Variants of a minibinder against Streptomyces alkylmercury lyase

The target is alkylmercury lyase from Streptomyces, with the sequence: MNQPETTTRITVLTVPGCPNAPLVRVRIATALAGRTVPVDRVEVPDEEEAVRRGMNGSPAVLVNGTDPFAEPGVRPSLSCRLYRHADGTTDGAPTVADLRRALAASGPAGTPGEG

The starting binder has the sequence: GENLSPSEEAFINEHIDMQAKVMAKMYLKAKKEKGVTDPKAFAEEFMKKYGKGYYALYSEKHRKRLMELIEEHLQ

Folding the sequences together gives this model.
Amino acid sequence: MNQPETTTRITVLTVPGCPNAPLVRVRIATALAGRTVPVDRVEVPDEEEAVRRGMNGSPAVLVNGTDPFAEPGVRPSLSCRLYRHADGTTDGAPTVADLRRALAASGPAGTPGEG
Amino acid sequence: GENLSPSEEAFINEHIDMQAKVMAKMYLKAKKEKGVTDPKAFAEEFMKKYGKGYYALYSEKHRKRLMELIEEHLQ
């Protein structure tokens, strides 16, 4: 019964009052496409908790405890997190496509289907 | 930063007030728990520590604006 890799869990880490929390939640819901996946929402109020939780800027999205969007050399912090997208745009959350790729790589339904 | 894309500039402008609110709250916690007394020095140290990420995009004007907003949120 200890198979966390076969049961996908998402954790959204934010600083209190993060304005991008609704954006990231909407994109996660879209990426899940009706799947029932646990999504935990955790407010991270200080640097010690950012380090403990692995929040590399707000918002962060963890899939099964790991940040699939982590970049080398970036460390946990309470700063805003800017996401650069393949189409050259930026905003405060991963794209639906990037979320789908991260979800596919981590779960039992990890069959490539992103386009 | 020296040359920001329009997307990066817009992102900073859209989020700088939220970042100031976060830093003001972090400052108040540090004041209560550790006796920190200077919110600008607190914010400057924070930006230096995390200078490779979001704050790497900040120009001097953005840094000044952030400090002003932090003070407003502490009022």
């Amino acid at each position: 019964m200890n198979q966390p890799e076969t049961t996908t869990r998402i954790t959204v880490l934010t600083v209190p009052g993060c304005p991008n929390a609704p954006l990231v939640r909407v994109r996660i819901a879209t990426a899940l496409a009706g799947r029932t996946v646990p999504v935990d929402r955790v407010e991270v109020p200080d640097e010690e908790e950012a380090v403990r939780r692995g929040m590399n800027g707000s918002p962060a999205v963890l899939v099964n405890g790991t940040d699939p969007f982590a970049e080398p050399g970036v460390r946990p912090s309470l700063s805003c997190r800017l996401y650069r997208h393949a189409d050259g745009t930026t905003d405060g959350a991963p794209t639906v496509a990037d979320l789908r790729r991260a979800l596919a790589a981590s779960g039992p339904a990890g069959t490539p289907g992103e386009g | 930063g020296e040359n920001l894309s329009p997307s990066e500039e817009a992102f900073i402008n859209e989020h700088i007030d939220m970042q100031a609110k976060v830093m003001a709250k972090m400052y108040l916690k540090a004041k209560k728990e550790k006796g920190v007394t200077d919110p600008k020095a607190f914010a400057e140290e924070f930006m230096k520590k995390y200078g490779k990420g979001y704050y790497a995009l900040y120009s001097e004007k953005h840094r000044k604006r952030l400090m002003e907003l932090i003070e407003e949120h502490l009022q």

All structures and mutational effects described here come from computation, and none has been measured by experiment.

(1) Engineered into the starting binder, which is the first working design, the Y50L mutation is predicted to loosen binding to the target. Y50, in helix 2, hydrogen-bonds to target E47 and rests against E47, R75 and S77. With leucine there, the binder cannot be placed reliably on the target. Leucine has neither the hydroxyl nor the broad ring of tyrosine, and either loss could account for the result. Y50 is retained.

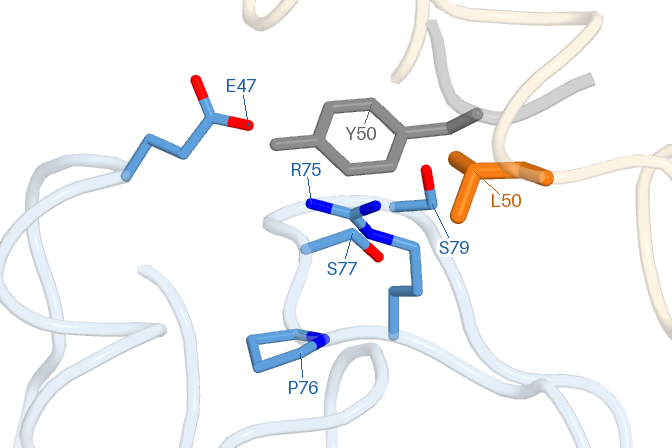
Y50L is shown with the old side chain in gray, the new one in orange and target residues E47, R75, P76, S77 and S79 in blue. Throughout, dashed lines are the polar contacts of just the one model drawn; the description keeps to bonds found in a majority of the models.

(2) According to the prediction, the K25V variant binds the target much as the working design does. K25, in helix 1, only grazes target P16, and valine makes no lasting contact. Elsewhere, binder S7 loses its hydrogen bond to the backbone of target T90, at no evident cost. The lysine appears to contribute little, and the mutation is not carried forward.

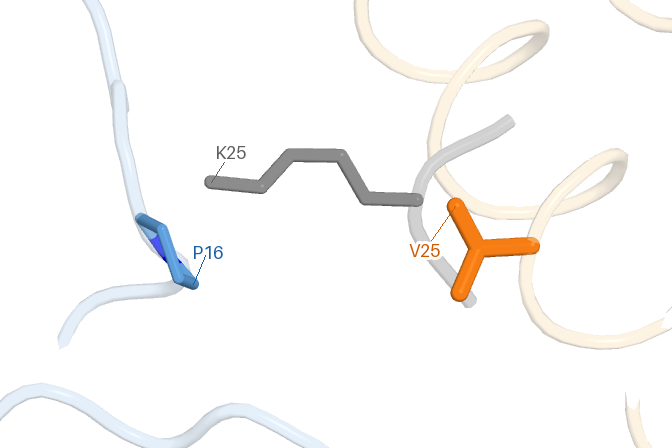
K25V is shown with target P16.

(3) Y54I in the binder likely gives better binding than the working design. The loop residue Y54 lies against target C80, which isoleucine only brushes. Elsewhere, binder F11 gains contact with target R81, binder K52 meets target G73, and binder Y55 forms a hydrogen bond to target S79. Binder V22 loses contact with target V15, and binder K29 loses its salt bridge to target D46. The benefit may therefore come from the smaller side chain letting the binder settle differently. Y54I enters the working design.

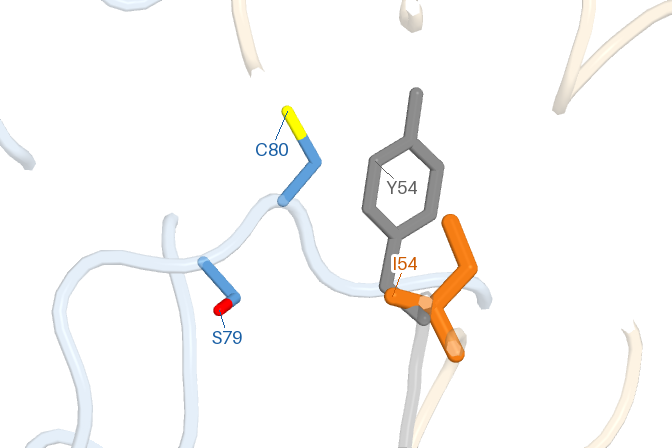
Y54I is shown with target S79 and C80.

(4) Introduced together, the K29R+K52G mutations are predicted to weaken binding relative to the working design. In helix 1, K29 has no stable partner, whereas R29 forms a salt bridge with target E48. In the loop, K52 lies along target G73 and V74, and glycine gives up that contact. Lost packing or a more flexible loop may outweigh the new charge pair, although this variant does not separate the two mutations. Neither is kept.

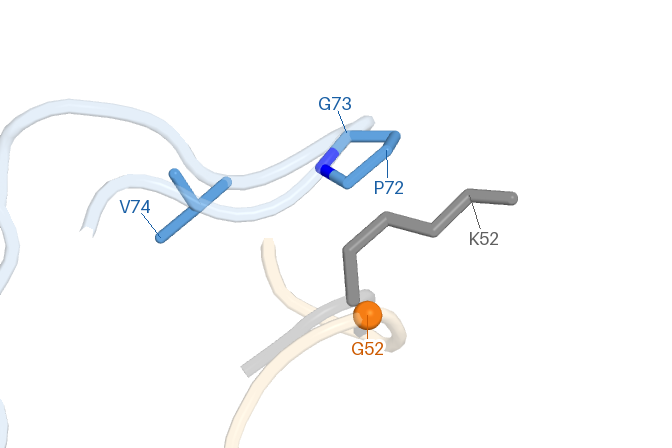
K52G is shown with target P72, G73 and V74.

(5) The Y27F variant is computed to bind about as well as the working design. Neither tyrosine nor phenylalanine at this helix 1 position makes persistent contact with the target, so removing the hydroxyl presumably takes nothing from the interface. The working design keeps Y27.

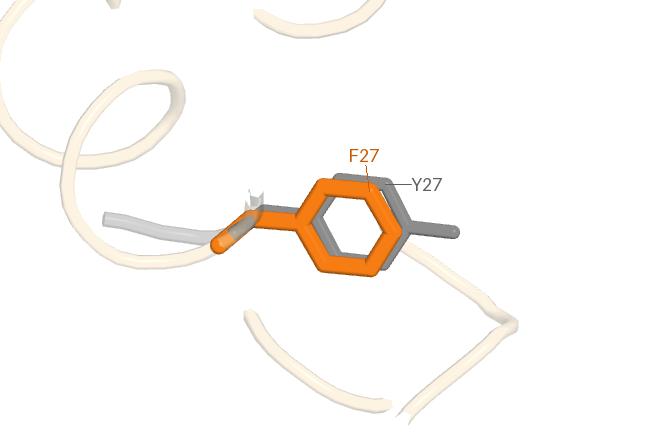
Y27F is shown, with no target residue near enough to be drawn.

(6) F11L in the binder likely makes it a far poorer binder than the working design. F11, in helix 1, sits against target R81, L82, D91 and G92, and the leucine variant yields no dependable model of the complex. Because leucine is also hydrophobic, the result suggests that nonpolar character is not enough: the size and flat face of the ring may be needed to span these two loop segments. F11 stays.

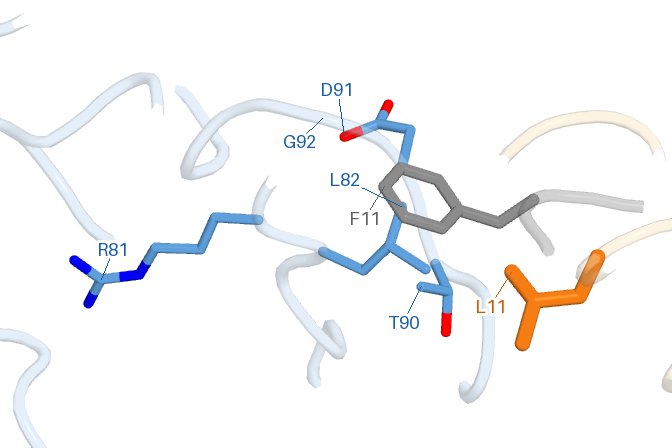
F11L is shown with target R81, L82, T90, D91 and G92.

(7) Placed in the working design, the Y55Q mutation greatly loosens predicted binding. The loop residue Y55 both leans on target S79 and hydrogen-bonds to it, whereas with glutamine the binder's position becomes uncertain. Glutamine can also form hydrogen bonds, so the missing feature may be the bulk or reach of the ring, whether it acts on the target or supports the binder's own loop. The mutation is set aside.

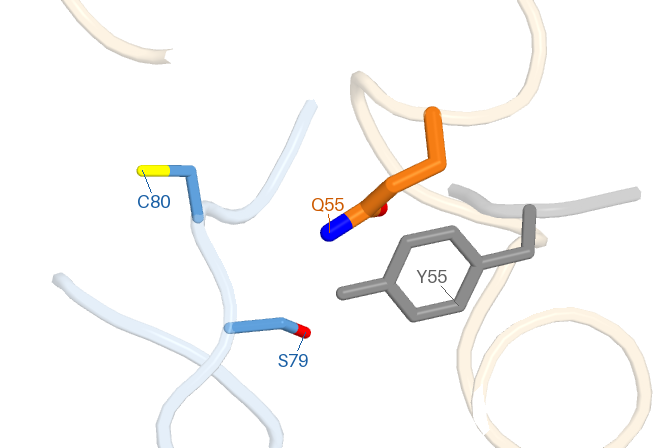
Y55Q is shown with target S79 and C80.

(8) According to the prediction, the Q19L variant binds far worse than the working design. Q19, in helix 1, contacts target S79 and hydrogen-bonds to the backbone of C80. No trustworthy bound arrangement emerges for L19. Its side chain cannot form that bond and might leave a polar backbone group covered but unpaired, a plausible source of the penalty. Q19 is retained.

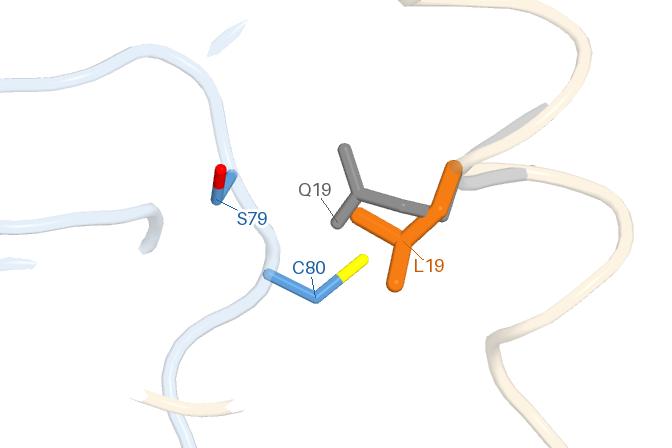
The Q19L variant is laid onto the earlier design's pose, with target S79 and C80.

(9) With E8M, the binder is likely much poorer than the working design. E8, in helix 1, forms a salt bridge with target R84 and meets target T90 through packing and a backbone hydrogen bond. The methionine variant has no well-defined placement on the target. Methionine is long and flexible but uncharged, which points to the pairing with R84 as the probable loss. E8 remains.

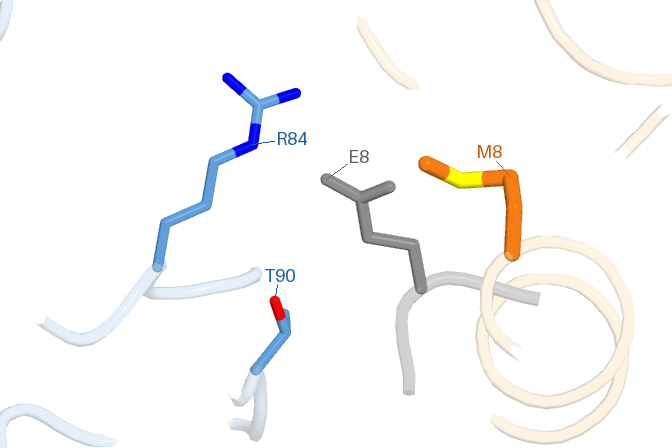
E8M is shown with target R84 and T90.

(10) Engineered into the working design, the M26L mutation is expected to preserve binding. M26, in helix 1, lies against target E47, and leucine keeps that contact while also touching target L78. The two side chains are nonpolar and similar in volume, and they appear interchangeable here. The working design continues with M26.

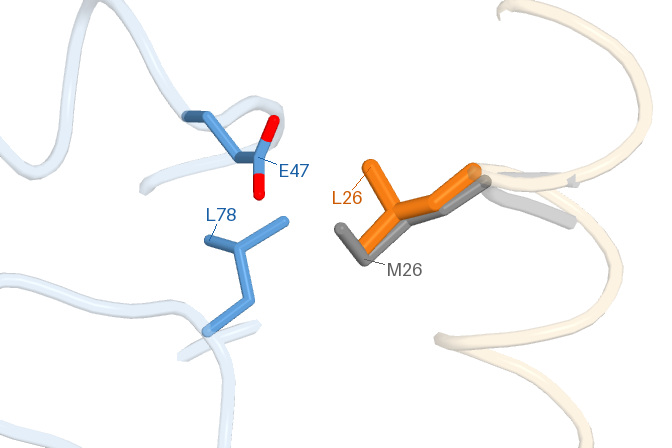
M26L is shown with target E47 and L78.

(11) The M18F variant is predicted to bind the target far better than the working design. M18, in helix 1, only skims target G17 and P19, whereas F18 packs across V15, G17, C18 and P19. Binder K29 also regains its salt bridge with target D46. This target loop is made of compact, largely nonpolar residues, and a rigid ring probably covers it more fully than a slender methionine can. M18F joins Y54I in the working design.

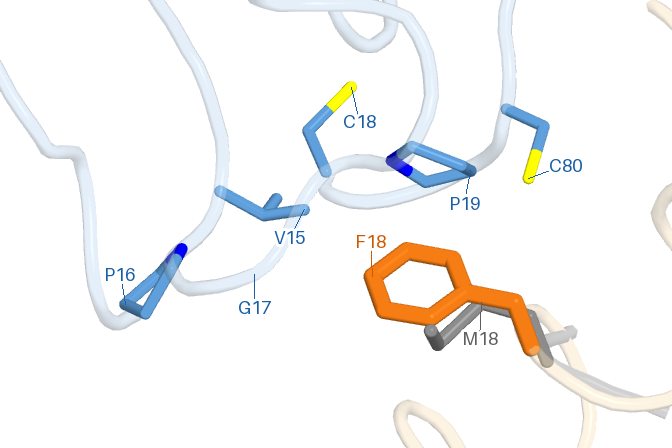
M18F is shown with target V15, P16, G17, C18, P19 and C80.

(12) A56G in the binder likely leaves binding on par with the working design. This loop position has no consistent contact with the target as either alanine or glycine, and any added backbone freedom seems to matter little. The mutation is not adopted.

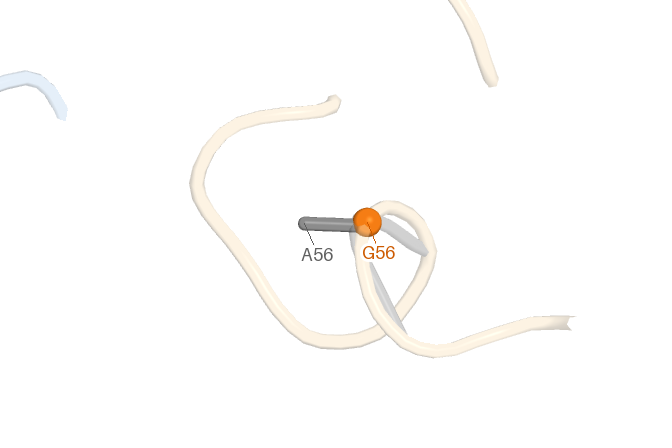
A56G is shown, with no target residue close enough to appear.

(13) Built into the working design, the K52V+G53F mutations loosen predicted binding. In the binder's loop, valine loses the contacts that K52 makes with target G73 and V74. G53 lightly touches target V74, and the much larger F53 makes only a glancing contact with target C80. Binder K29 also loses its salt bridge to target D46, and binder K49 its packing against target R75. As in variant 4, removal of K52 accompanies a poorer result, but neither variant isolates it. Both mutations are dropped.

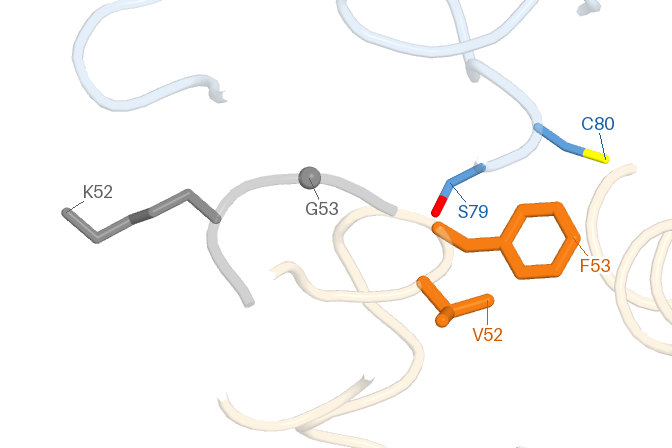
K52V+G53F is shown with target S79 and C80, the old binder being laid onto the new pose.

(14) According to the prediction, the M26F variant binds much more weakly than the working design. M26 now contacts both E47 and L78 of the target. Phenylalanine keeps L78 but exchanges E47 for P45 and D46, while binder K49 gains a salt bridge with target E47. These contacts alone do not explain so large a decline. Since leucine is tolerated, the ring may be too bulky or rigid for the site. M26 stays.

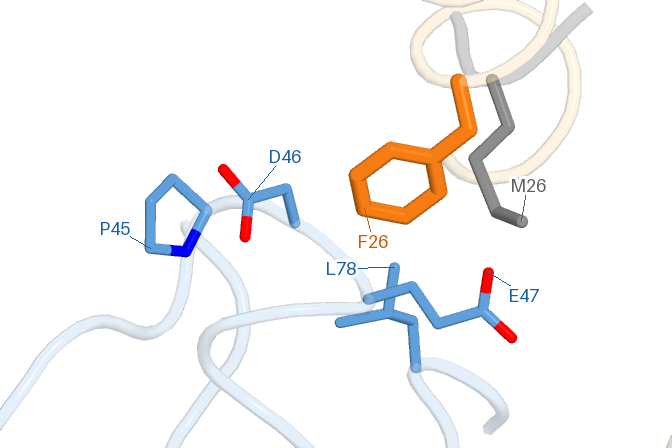
M26F is shown with target P45, D46, E47 and L78.

(15) K29R alone gives a binder that is likely level with the working design. K29 forms a salt bridge with target D46. Arginine maintains it, packs against D46 and also pairs with target E48, yet brings no net gain, perhaps because water competes for these charged groups. The result hints that K52G is the costly mutation in variant 4, although the working design has since changed. K29 is kept.

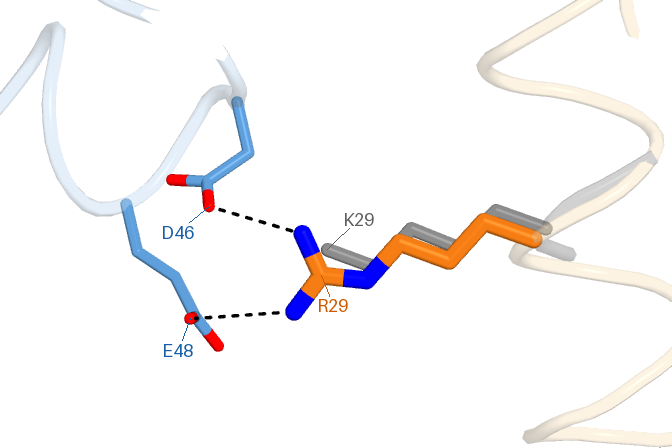
K29R is shown with target D46 and E48.

(16) Added to the working design, the F46K+E72K mutations are predicted to tighten binding. F46, in helix 2, makes only marginal contact with target E47 and S79, whereas K46 lies against E47 and forms a salt bridge with it. Position 72, in helix 3, has no stable target contact before or after. Binder K29 trades its salt bridge with target D46 for simple packing, and binder Y55 loses its hydrogen bond and packing with target S79. The new charge pair is a plausible source of the gain, but neither mutation is tested alone. Both are carried forward.

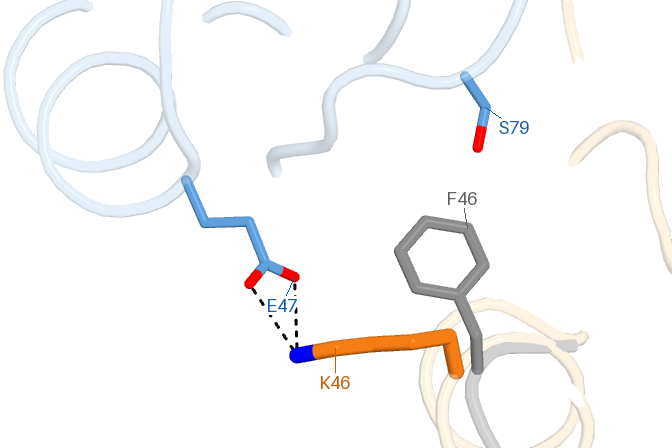
F46K is shown with target E47 and S79.

(17) The F11S variant is computed to bind far worse than the working design. F11 here contacts target C80, R81, L82, D91 and G92, and with serine the bound position cannot be assigned with confidence. A small polar side chain presumably leaves this surface uncovered. Together with F11L, the result suggests a need for a large aromatic residue, and F11 is retained.

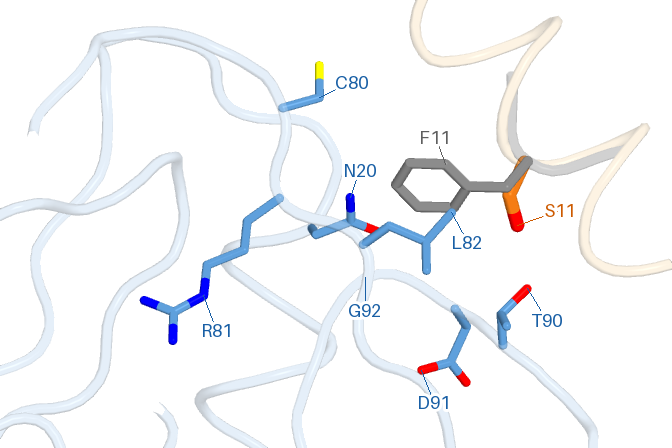
The F11S variant is laid onto the earlier design's pose, with target N20, C80, R81, L82, T90, D91 and G92.

The best design overall is variant 16, which carries M18F+F46K+Y54I+E72K. It is predicted to bind far better than the starting binder, and its interface is modelled with confidence. Its sequence is: GENLSPSEEAFINEHIDFQAKVMAKMYLKAKKEKGVTDPKAFAEEKMKKYGKGIYALYSEKHRKRLMELIEKHLQ

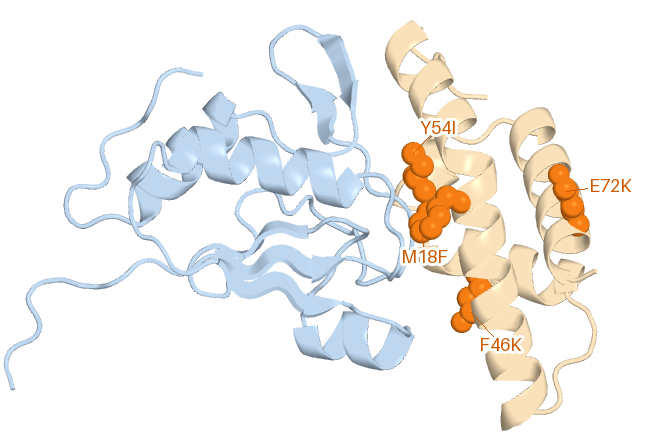
The whole final complex is shown with the target in pale blue, the binder in pale orange and the side chains that differ from the start as orange spheres.

Against this target, the predictions favor an interface carried mainly by binder helix 1. They call for phenylalanine at position 11, against target C80 to L82, D91 and G92, and at position 18, over the target loop from V15 to P19. They also favor two specific polar side chains: glutamate at position 8 to pair with target R84, and glutamine at position 19 to hydrogen-bond to the backbone of target C80. Position 26, beside target E47 and L78, suits a medium-sized nonpolar residue such as methionine or leucine. Binder S7, H15 and V22 contact the target too, but are not varied.

In helix 2, the predictions favor tyrosine at position 50 and probably lysine at position 46, both engaging target E47, although K46 is assessed only alongside K72. In the following loop they prefer isoleucine to tyrosine at position 54 and, less certainly, lysine at position 52 against target G73 and V74. Tyrosine is strongly preferred to glutamine at position 55, even though its contact with target S79 is absent from the final model.

The predictions argue against replacing the rings at binder positions 11, 50 and 55 with smaller side chains, making positions 8 or 19 nonpolar, or placing phenylalanine at position 26. The mutations tried singly at positions 25, 27, 29 and 56 change little, and as K29R shows, an extra salt bridge need not improve predicted binding.